The starting design is a nanobody modelled against a mostly helical surface of a phosphatase from Oceanospirillaceae. Its CDR3 loop runs along one target helix, CDR1 touches that helix too, and CDR2 reaches across to a second.

Target sequence: MQDRPHRKHAQKIVQNFRSDLDKGLADAIGDYHFGSLEVLIESALNTVVMTAMNDTVNDIEQLLKQAKQRAKG

Starting nanobody: QVQLQESGGGLVQAGGSLRLSCAVSGSSLSNYAAGWYRQAPGKQREFVASISTVGVTDYRDSVKGRFTISRDNAKNTVYLQMNSLKPEDTAVYYCNADDLSGRDIFTYEEYWGQGTQVTVSS

Predicted complex (target, then binder):
Amino acid sequence: MQDRPHRKHAQKIVQNFRSDLDKGLADAIGDYHFGSLEVLIESALNTVVMTAMNDTVNDIEQLLKQAKQRAKG
Amino acid sequence: QVQLQESGGGLVQAGGSLRLSCAVSGSSLSNYAAGWYRQAPGKQREFVASISTVGVTDYRDSVKGRFTISRDNAKNTVYLQMNSLKPEDTAVYYCNADDLSGRDIFTYEEYWGQGTQVTVSS
């Protein structure tokens, strides 16, 4: 499994947001706050993707059970 | 054309220090995430350190506390300060920069340097 698969996604989201701001406002926010946002977004993406993957695995397991029942019948 | 040139490698005794530099030309570093990777003979290239456009850093566990990645956008340069060097740190070190300026968050352009040899003798 790839380590930190959403690191670059979070970085690009923050970079796009920073680029949309006027330079004066972006400088006033500063790297510390943009960095905090980057970490928050990566964490959120990790959680959402993990939840979706778990849901998909559960669906596949149920489909497999159904297929095995049909093979018996 | 974006080009990366590493410097600062060499031969050093265990416990010593080296500072690697990666000079970026052809574009401003401010839109780039940067990192260092290394490859020893017969092994896969492995992650060492990274720094985002806004200064968020990450390190391979085996180098935490010994190596420090930094960037100087005014000099268009990325650094890797390597302290307390061990023989297992011997490798060719590659600088990487990823252009994050595009609107599509799923794609980016990667750039790599030619590598600089670091050799740590016991």

Every structure and binding outcome here comes from computation, and none has been measured. Residues are numbered sequentially along each chain, without an antibody numbering scheme.

The first helix presents a positively charged, polar face, including target Lys8, Gln11, Lys12, Gln15 and Asn16. The second offers Phe34, Gly35, Glu38 and Val39. Each design is built from, and compared with, the best one so far, called the template.

With lysine in place of Leu100, the design is predicted to bind worse than the template. The leucine packs against target Gln11 and Lys12, whereas the lysine design finds no reliable pose. A positive charge is probably unwelcome so near the target's own lysines.

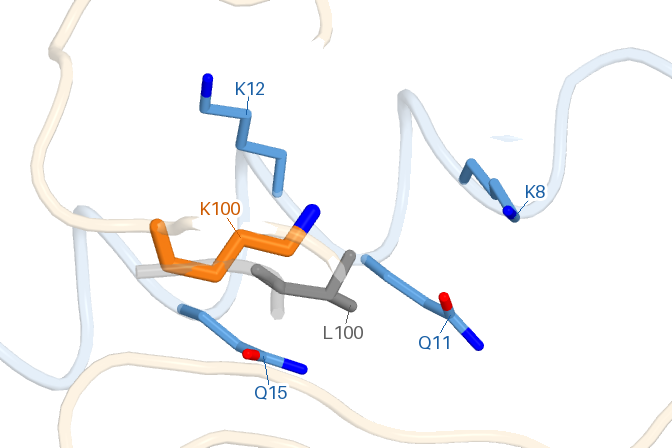
Lysine in place of Leu100 near target Lys8, Gln11, Lys12 and Gln15, with the old side chain gray, the new one orange and target residues blue. Only one of the repeated predictions is pictured each time, with dashes for its possible hydrogen bonds; only those that persist from model to model count as bonds in the text.

With tyrosine in place of Phe106, the predicted hold on the target is about the same. Either ring rests against target His9, so the added hydroxyl seems to matter little. Phenylalanine stays.

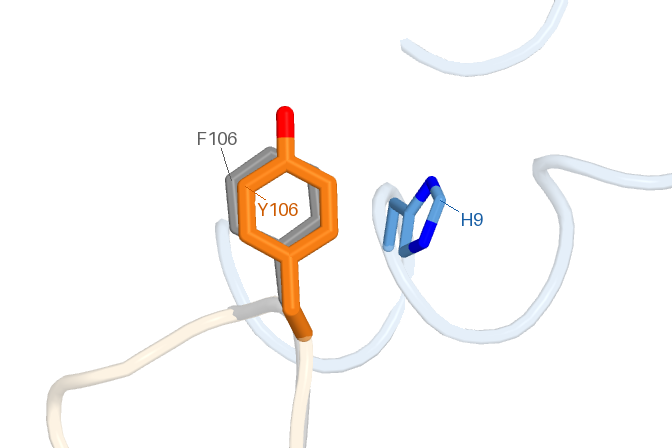
Tyrosine in place of Phe106, beside target His9.

Leucine in place of Arg103 is computed to be strongly destabilizing for binding. The arginine forms a salt bridge with target Asp20, packs against Asn16 and hydrogen-bonds to it through the backbone. Leucine cannot supply the charge, which may be why the design has no dependable pose.

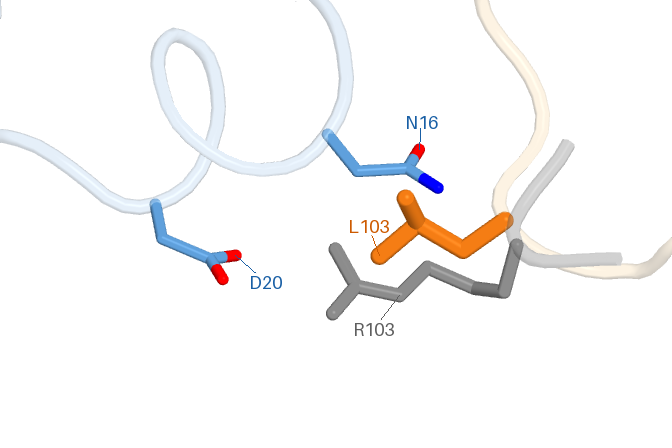
Leucine in place of Arg103, laid onto the template's pose, with target Asn16 and Asp20.

For glycine in place of Ser50, threonine in place of Ser52 and valine in place of Ile105, the predicted verdict is unfavorable. In the template, Ser50 hydrogen-bonds to target Arg7, Ser52 touches Gln11 and hydrogen-bonds to Glu38, and Ile105 packs against Lys12 and Ile13. The new design has no trustworthy pose, and no single change can be blamed.

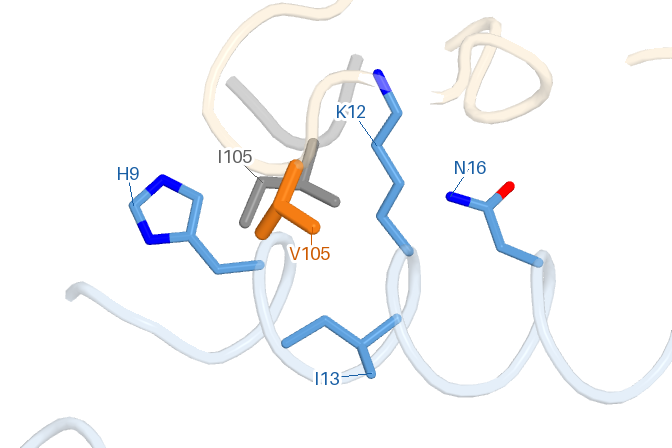
Valine in place of Ile105, with target His9, Lys12, Ile13 and Asn16.

Methionine in place of Leu100 gives a better predicted binder than the template. It keeps the packing on target Gln11 and Lys12 and extends it to Lys8 and Gln15. A flexible, uncharged chain plausibly fits among these long side chains better than branched leucine or charged lysine. Nearby, binder Val54 gains contact with target Arg18, Asp98 stops packing on Lys8, and the backbone bond to Asn16 passes from binder Arg103 to Gly102. This design becomes the template.

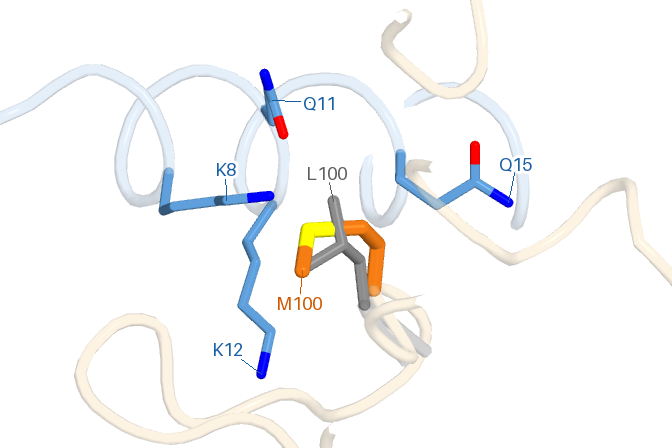
Methionine in place of Leu100, among target Lys8, Gln11, Lys12 and Gln15.

With glutamine in place of Asp99, the modelled hold is much weaker, and no convincing pose emerges. The aspartate only grazes target Lys12, so direct contacts do not explain the loss.

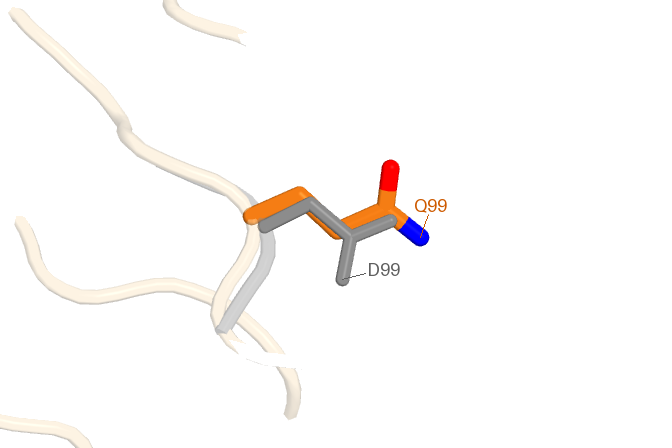
Glutamine in place of Asp99, with no target residue close enough to draw.

Aspartate in place of Asn31 is predicted to be roughly neutral for binding. The two are similar in shape and both hydrogen-bond to target Gln15. The template is unchanged.

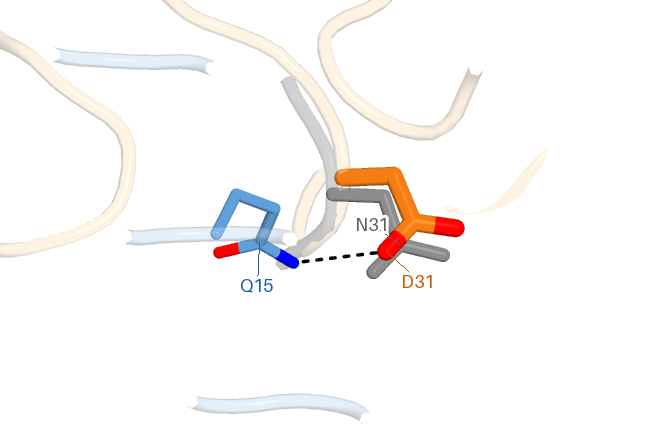
Aspartate in place of Asn31, beside target Gln15.

When aspartate in place of Asn31 is combined with aspartate in place of Gly102 and tyrosine in place of Thr107, the computed verdict is favorable. Position 31 keeps its bond to target Gln15, and positions 102 and 107 keep their backbone bonds to Lys12. Binder Met100 adds its own backbone bond to Lys12 while letting go of Gln15, and the bond to Asn16 returns from position 102 to Arg103.

Extra negative charge may suit this basic helix. Since the change at 31 is neutral alone, the gain probably involves 102 or 107, but their effects cannot be separated. All three changes enter the template.

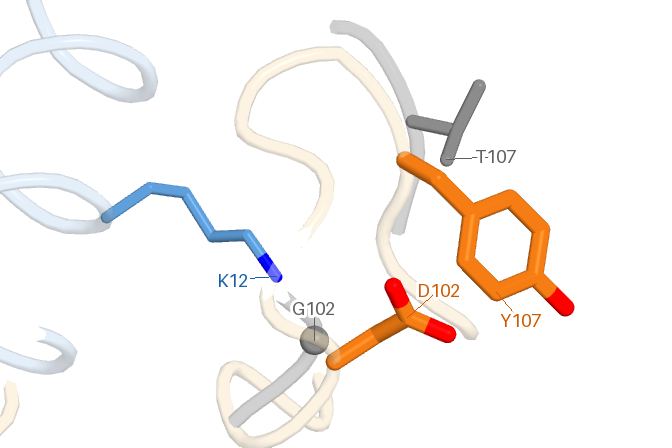
Aspartate in place of Gly102 and tyrosine in place of Thr107, with target Lys12.

Tyrosine in place of Ser52 makes a far worse predicted binder than the template. The ring still touches target Gln11, but trades the hydrogen bond with Glu38 for one with Gln15, and the whole nanobody shifts. Binder Tyr37 and Phe47 now reach target Arg7, while binder Asp31 and Thr53 lose Gln15 and Val54 leaves Phe34. The site appears too tight for a large ring.

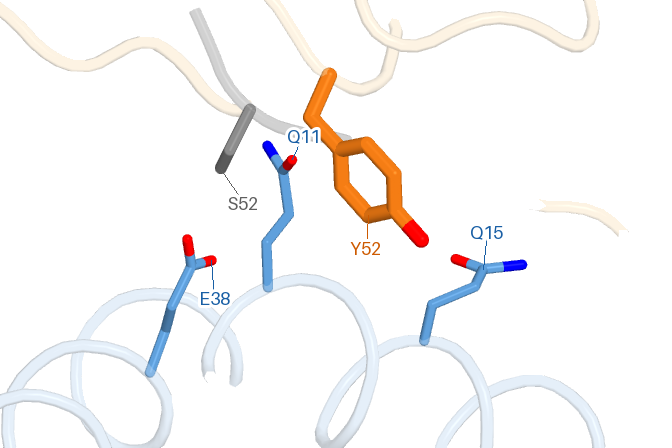
Tyrosine in place of Ser52, with target Gln11, Gln15 and Glu38.

With threonine in place of Ser52, glutamine in place of Ile105 and leucine in place of Phe106, the hold is expected to be much weaker. No reliable pose is found. The changes add a branch near target Glu38, put a polar group by Ile13 and remove the ring from His9, and any of these could contribute.

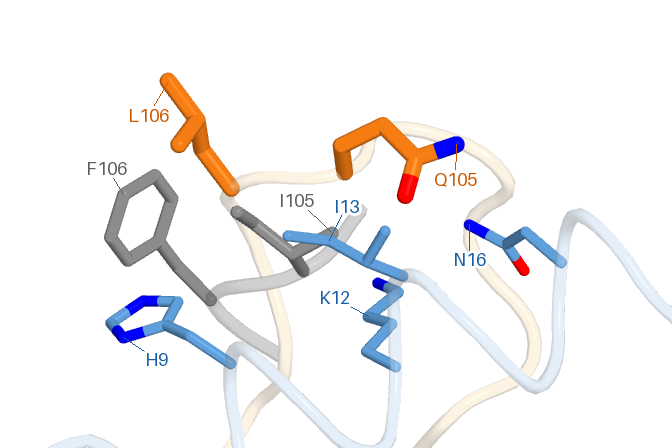
Glutamine in place of Ile105 and leucine in place of Phe106, with target His9, Lys12, Ile13 and Asn16.

Asparagine in place of Ser30 is computed to be about neutral for binding. Where the serine now only brushes target Arg18, the asparagine bonds to it through the backbone, and binder Asp31 gains a salt bridge to the same arginine. Added contacts do not always bring a gain, and serine stays.

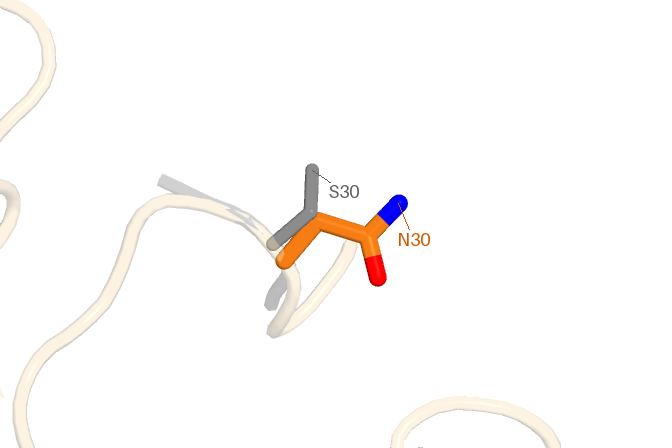
Asparagine in place of Ser30, with no target residue close enough to draw.

For tryptophan in place of Ile105, the predicted verdict is strongly unfavorable. Both pack against target Lys12 and Ile13. With tryptophan, however, binder Met100 loses its backbone bond to Lys12 and Arg103 loses its bond to Asn16. Although Met100 finds other contacts, the bulky ring seems to push the loop out of its preferred fit.

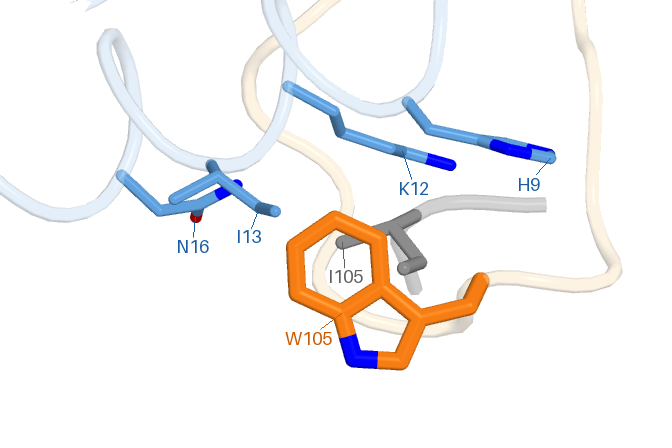
Tryptophan in place of Ile105, with target His9, Lys12, Ile13 and Asn16.

Arginine in place of Gly55 yields a better predicted binder than the template. The glycine makes no lasting contact, whereas arginine reaches a salt bridge with the target's Asp31, not to be confused with the binder's. Neighboring binder Val54 now packs on that aspartate too. Pairing with an unused negative charge likely explains the gain, and this design becomes the template.

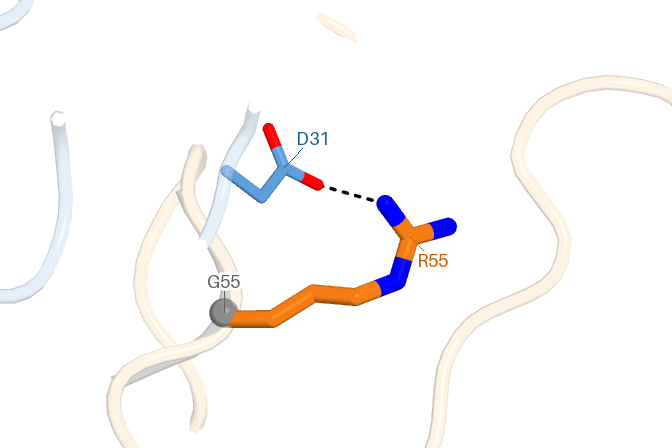
Arginine in place of Gly55, beside target Asp31.

With glycine in place of Asp99, the computed hold is much weaker. Neither residue does more than skim target Lys12, yet hydrogen bonds vanish from binder Asp31 to Gln15, Met100 to Lys12 and Arg103 to Asn16. Since glutamine also fares badly here, the aspartate may help shape CDR3 or offset the target's positive charge.

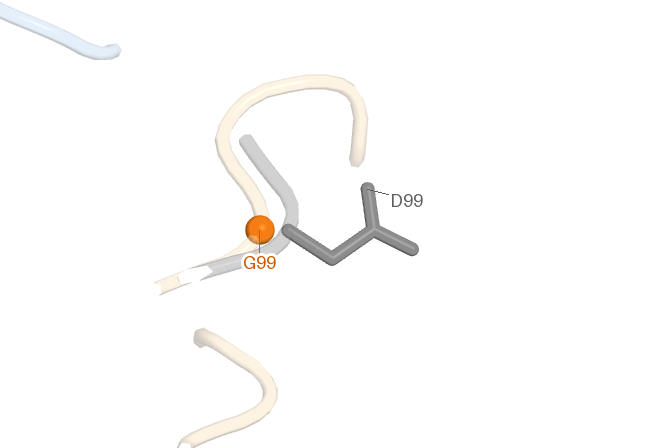
Glycine in place of Asp99, with no target residue close enough to draw.

Lysine in place of Thr53 is predicted to be strongly destabilizing for binding. It keeps the hydrogen bond to target Gln15 and adds packing there, but binder Asp31 loses its own bond to that glutamine. The long, positive side chain may crowd the site or be repelled by target Arg18.

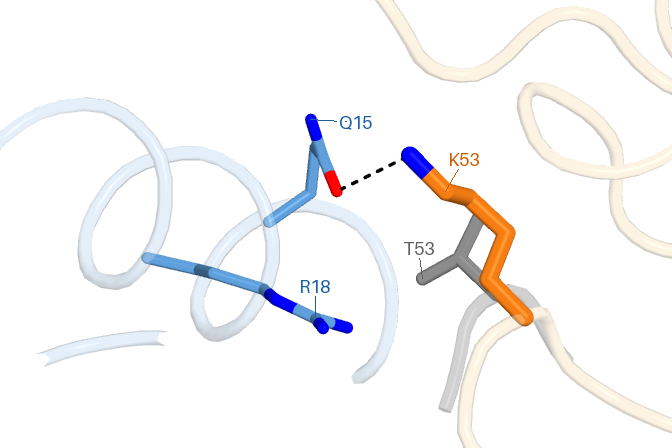
Lysine in place of Thr53, with target Gln15 and Arg18.

For glutamate in place of Asp98, glutamate in place of Ser101 and tyrosine in place of Ile105, the modelled verdict is strongly unfavorable. Glu98 keeps the salt bridge to target Lys8. Glu101 bonds to Gln15 and Ser19, which the serine does not, and Tyr105 adds contacts with His9 and Asn16. Meanwhile, the bonds from binder Asp31, Met100 and Arg103 disappear again. The ring at 105 is a suspect, given the tryptophan result, but it is not tested alone.

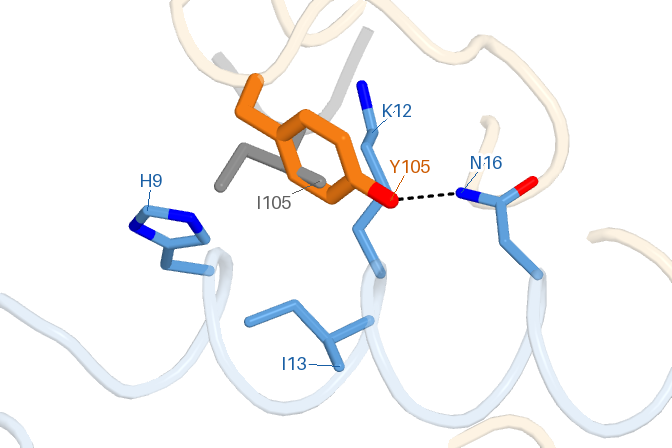
Tyrosine in place of Ile105, with target His9, Lys12, Ile13 and Asn16.

Glycine in place of Arg55, leucine in place of Met100 and leucine in place of Ile105 together give a far worse predicted binder than the template. The salt bridge to target Asp31 is gone, while both leucines keep their predecessors' contacts. Undoing two earlier gains plausibly accounts for the drop, leaving the effect of Leu105 unknown.

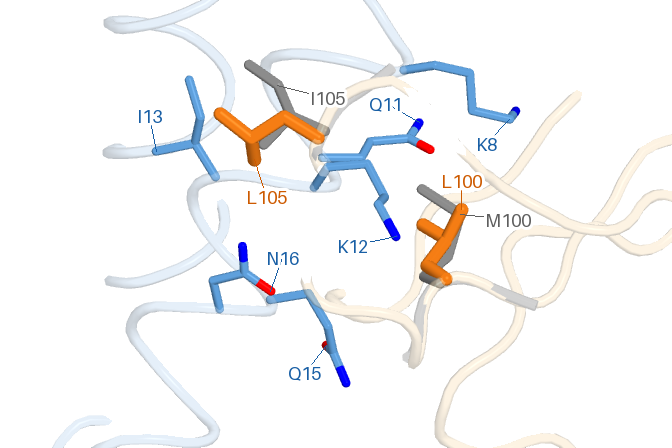
Leucine in place of both Met100 and Ile105, with target Lys8, Gln11, Lys12, Ile13, Gln15 and Asn16.

The best design overall is the template that introduces Arg55, which also carries Asp31, Met100, Asp102 and Tyr107. It is predicted to bind far better than the start, with moderate confidence in the modelled interface.

Final nanobody: QVQLQESGGGLVQAGGSLRLSCAVSGSSLSDYAAGWYRQAPGKQREFVASISTVRVTDYRDSVKGRFTISRDNAKNTVYLQMNSLKPEDTAVYYCNADDMSDRDIFYYEEYWGQGTQVTVSS

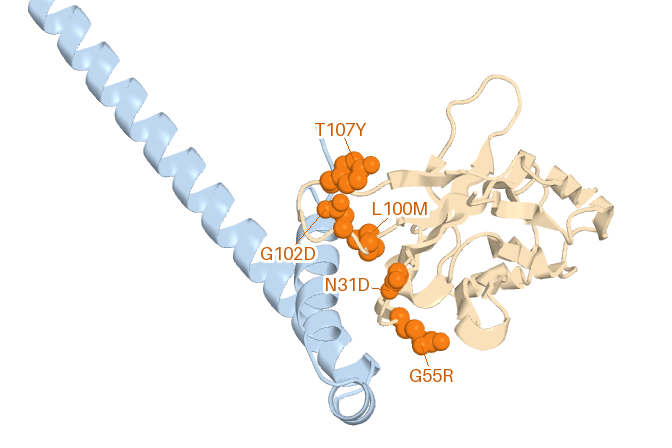
The final complex, with the target pale blue, the binder pale orange and side chains that differ from the start as orange spheres.

The predictions favor a CDR3 that surrounds target Lys12 with backbone hydrogen bonds. They favor flexible, uncharged methionine at binder position 100, aspartate at 99 and isoleucine at 105, while either phenylalanine or tyrosine serves at 106. Around that core, binder charges meet their opposites: Arg103 with target Asp20, Arg55 with target Asp31, Asp98 with Lys8 and Asp58 with Arg4.

In the other loops, the models favor small polar residues at 52 and 53 for target Glu38 and Gln15, and accept asparagine or aspartate at 31. Binder Val54 and Val56 cover the second helix, though neither is varied. The predictions argue against lysine at 53 or 100, large rings at 52 or 105, and giving up Asp99 or Arg103. They also suggest that new contacts are a poor trade when they cost the existing hydrogen bonds to target Lys12, Gln15 and Asn16.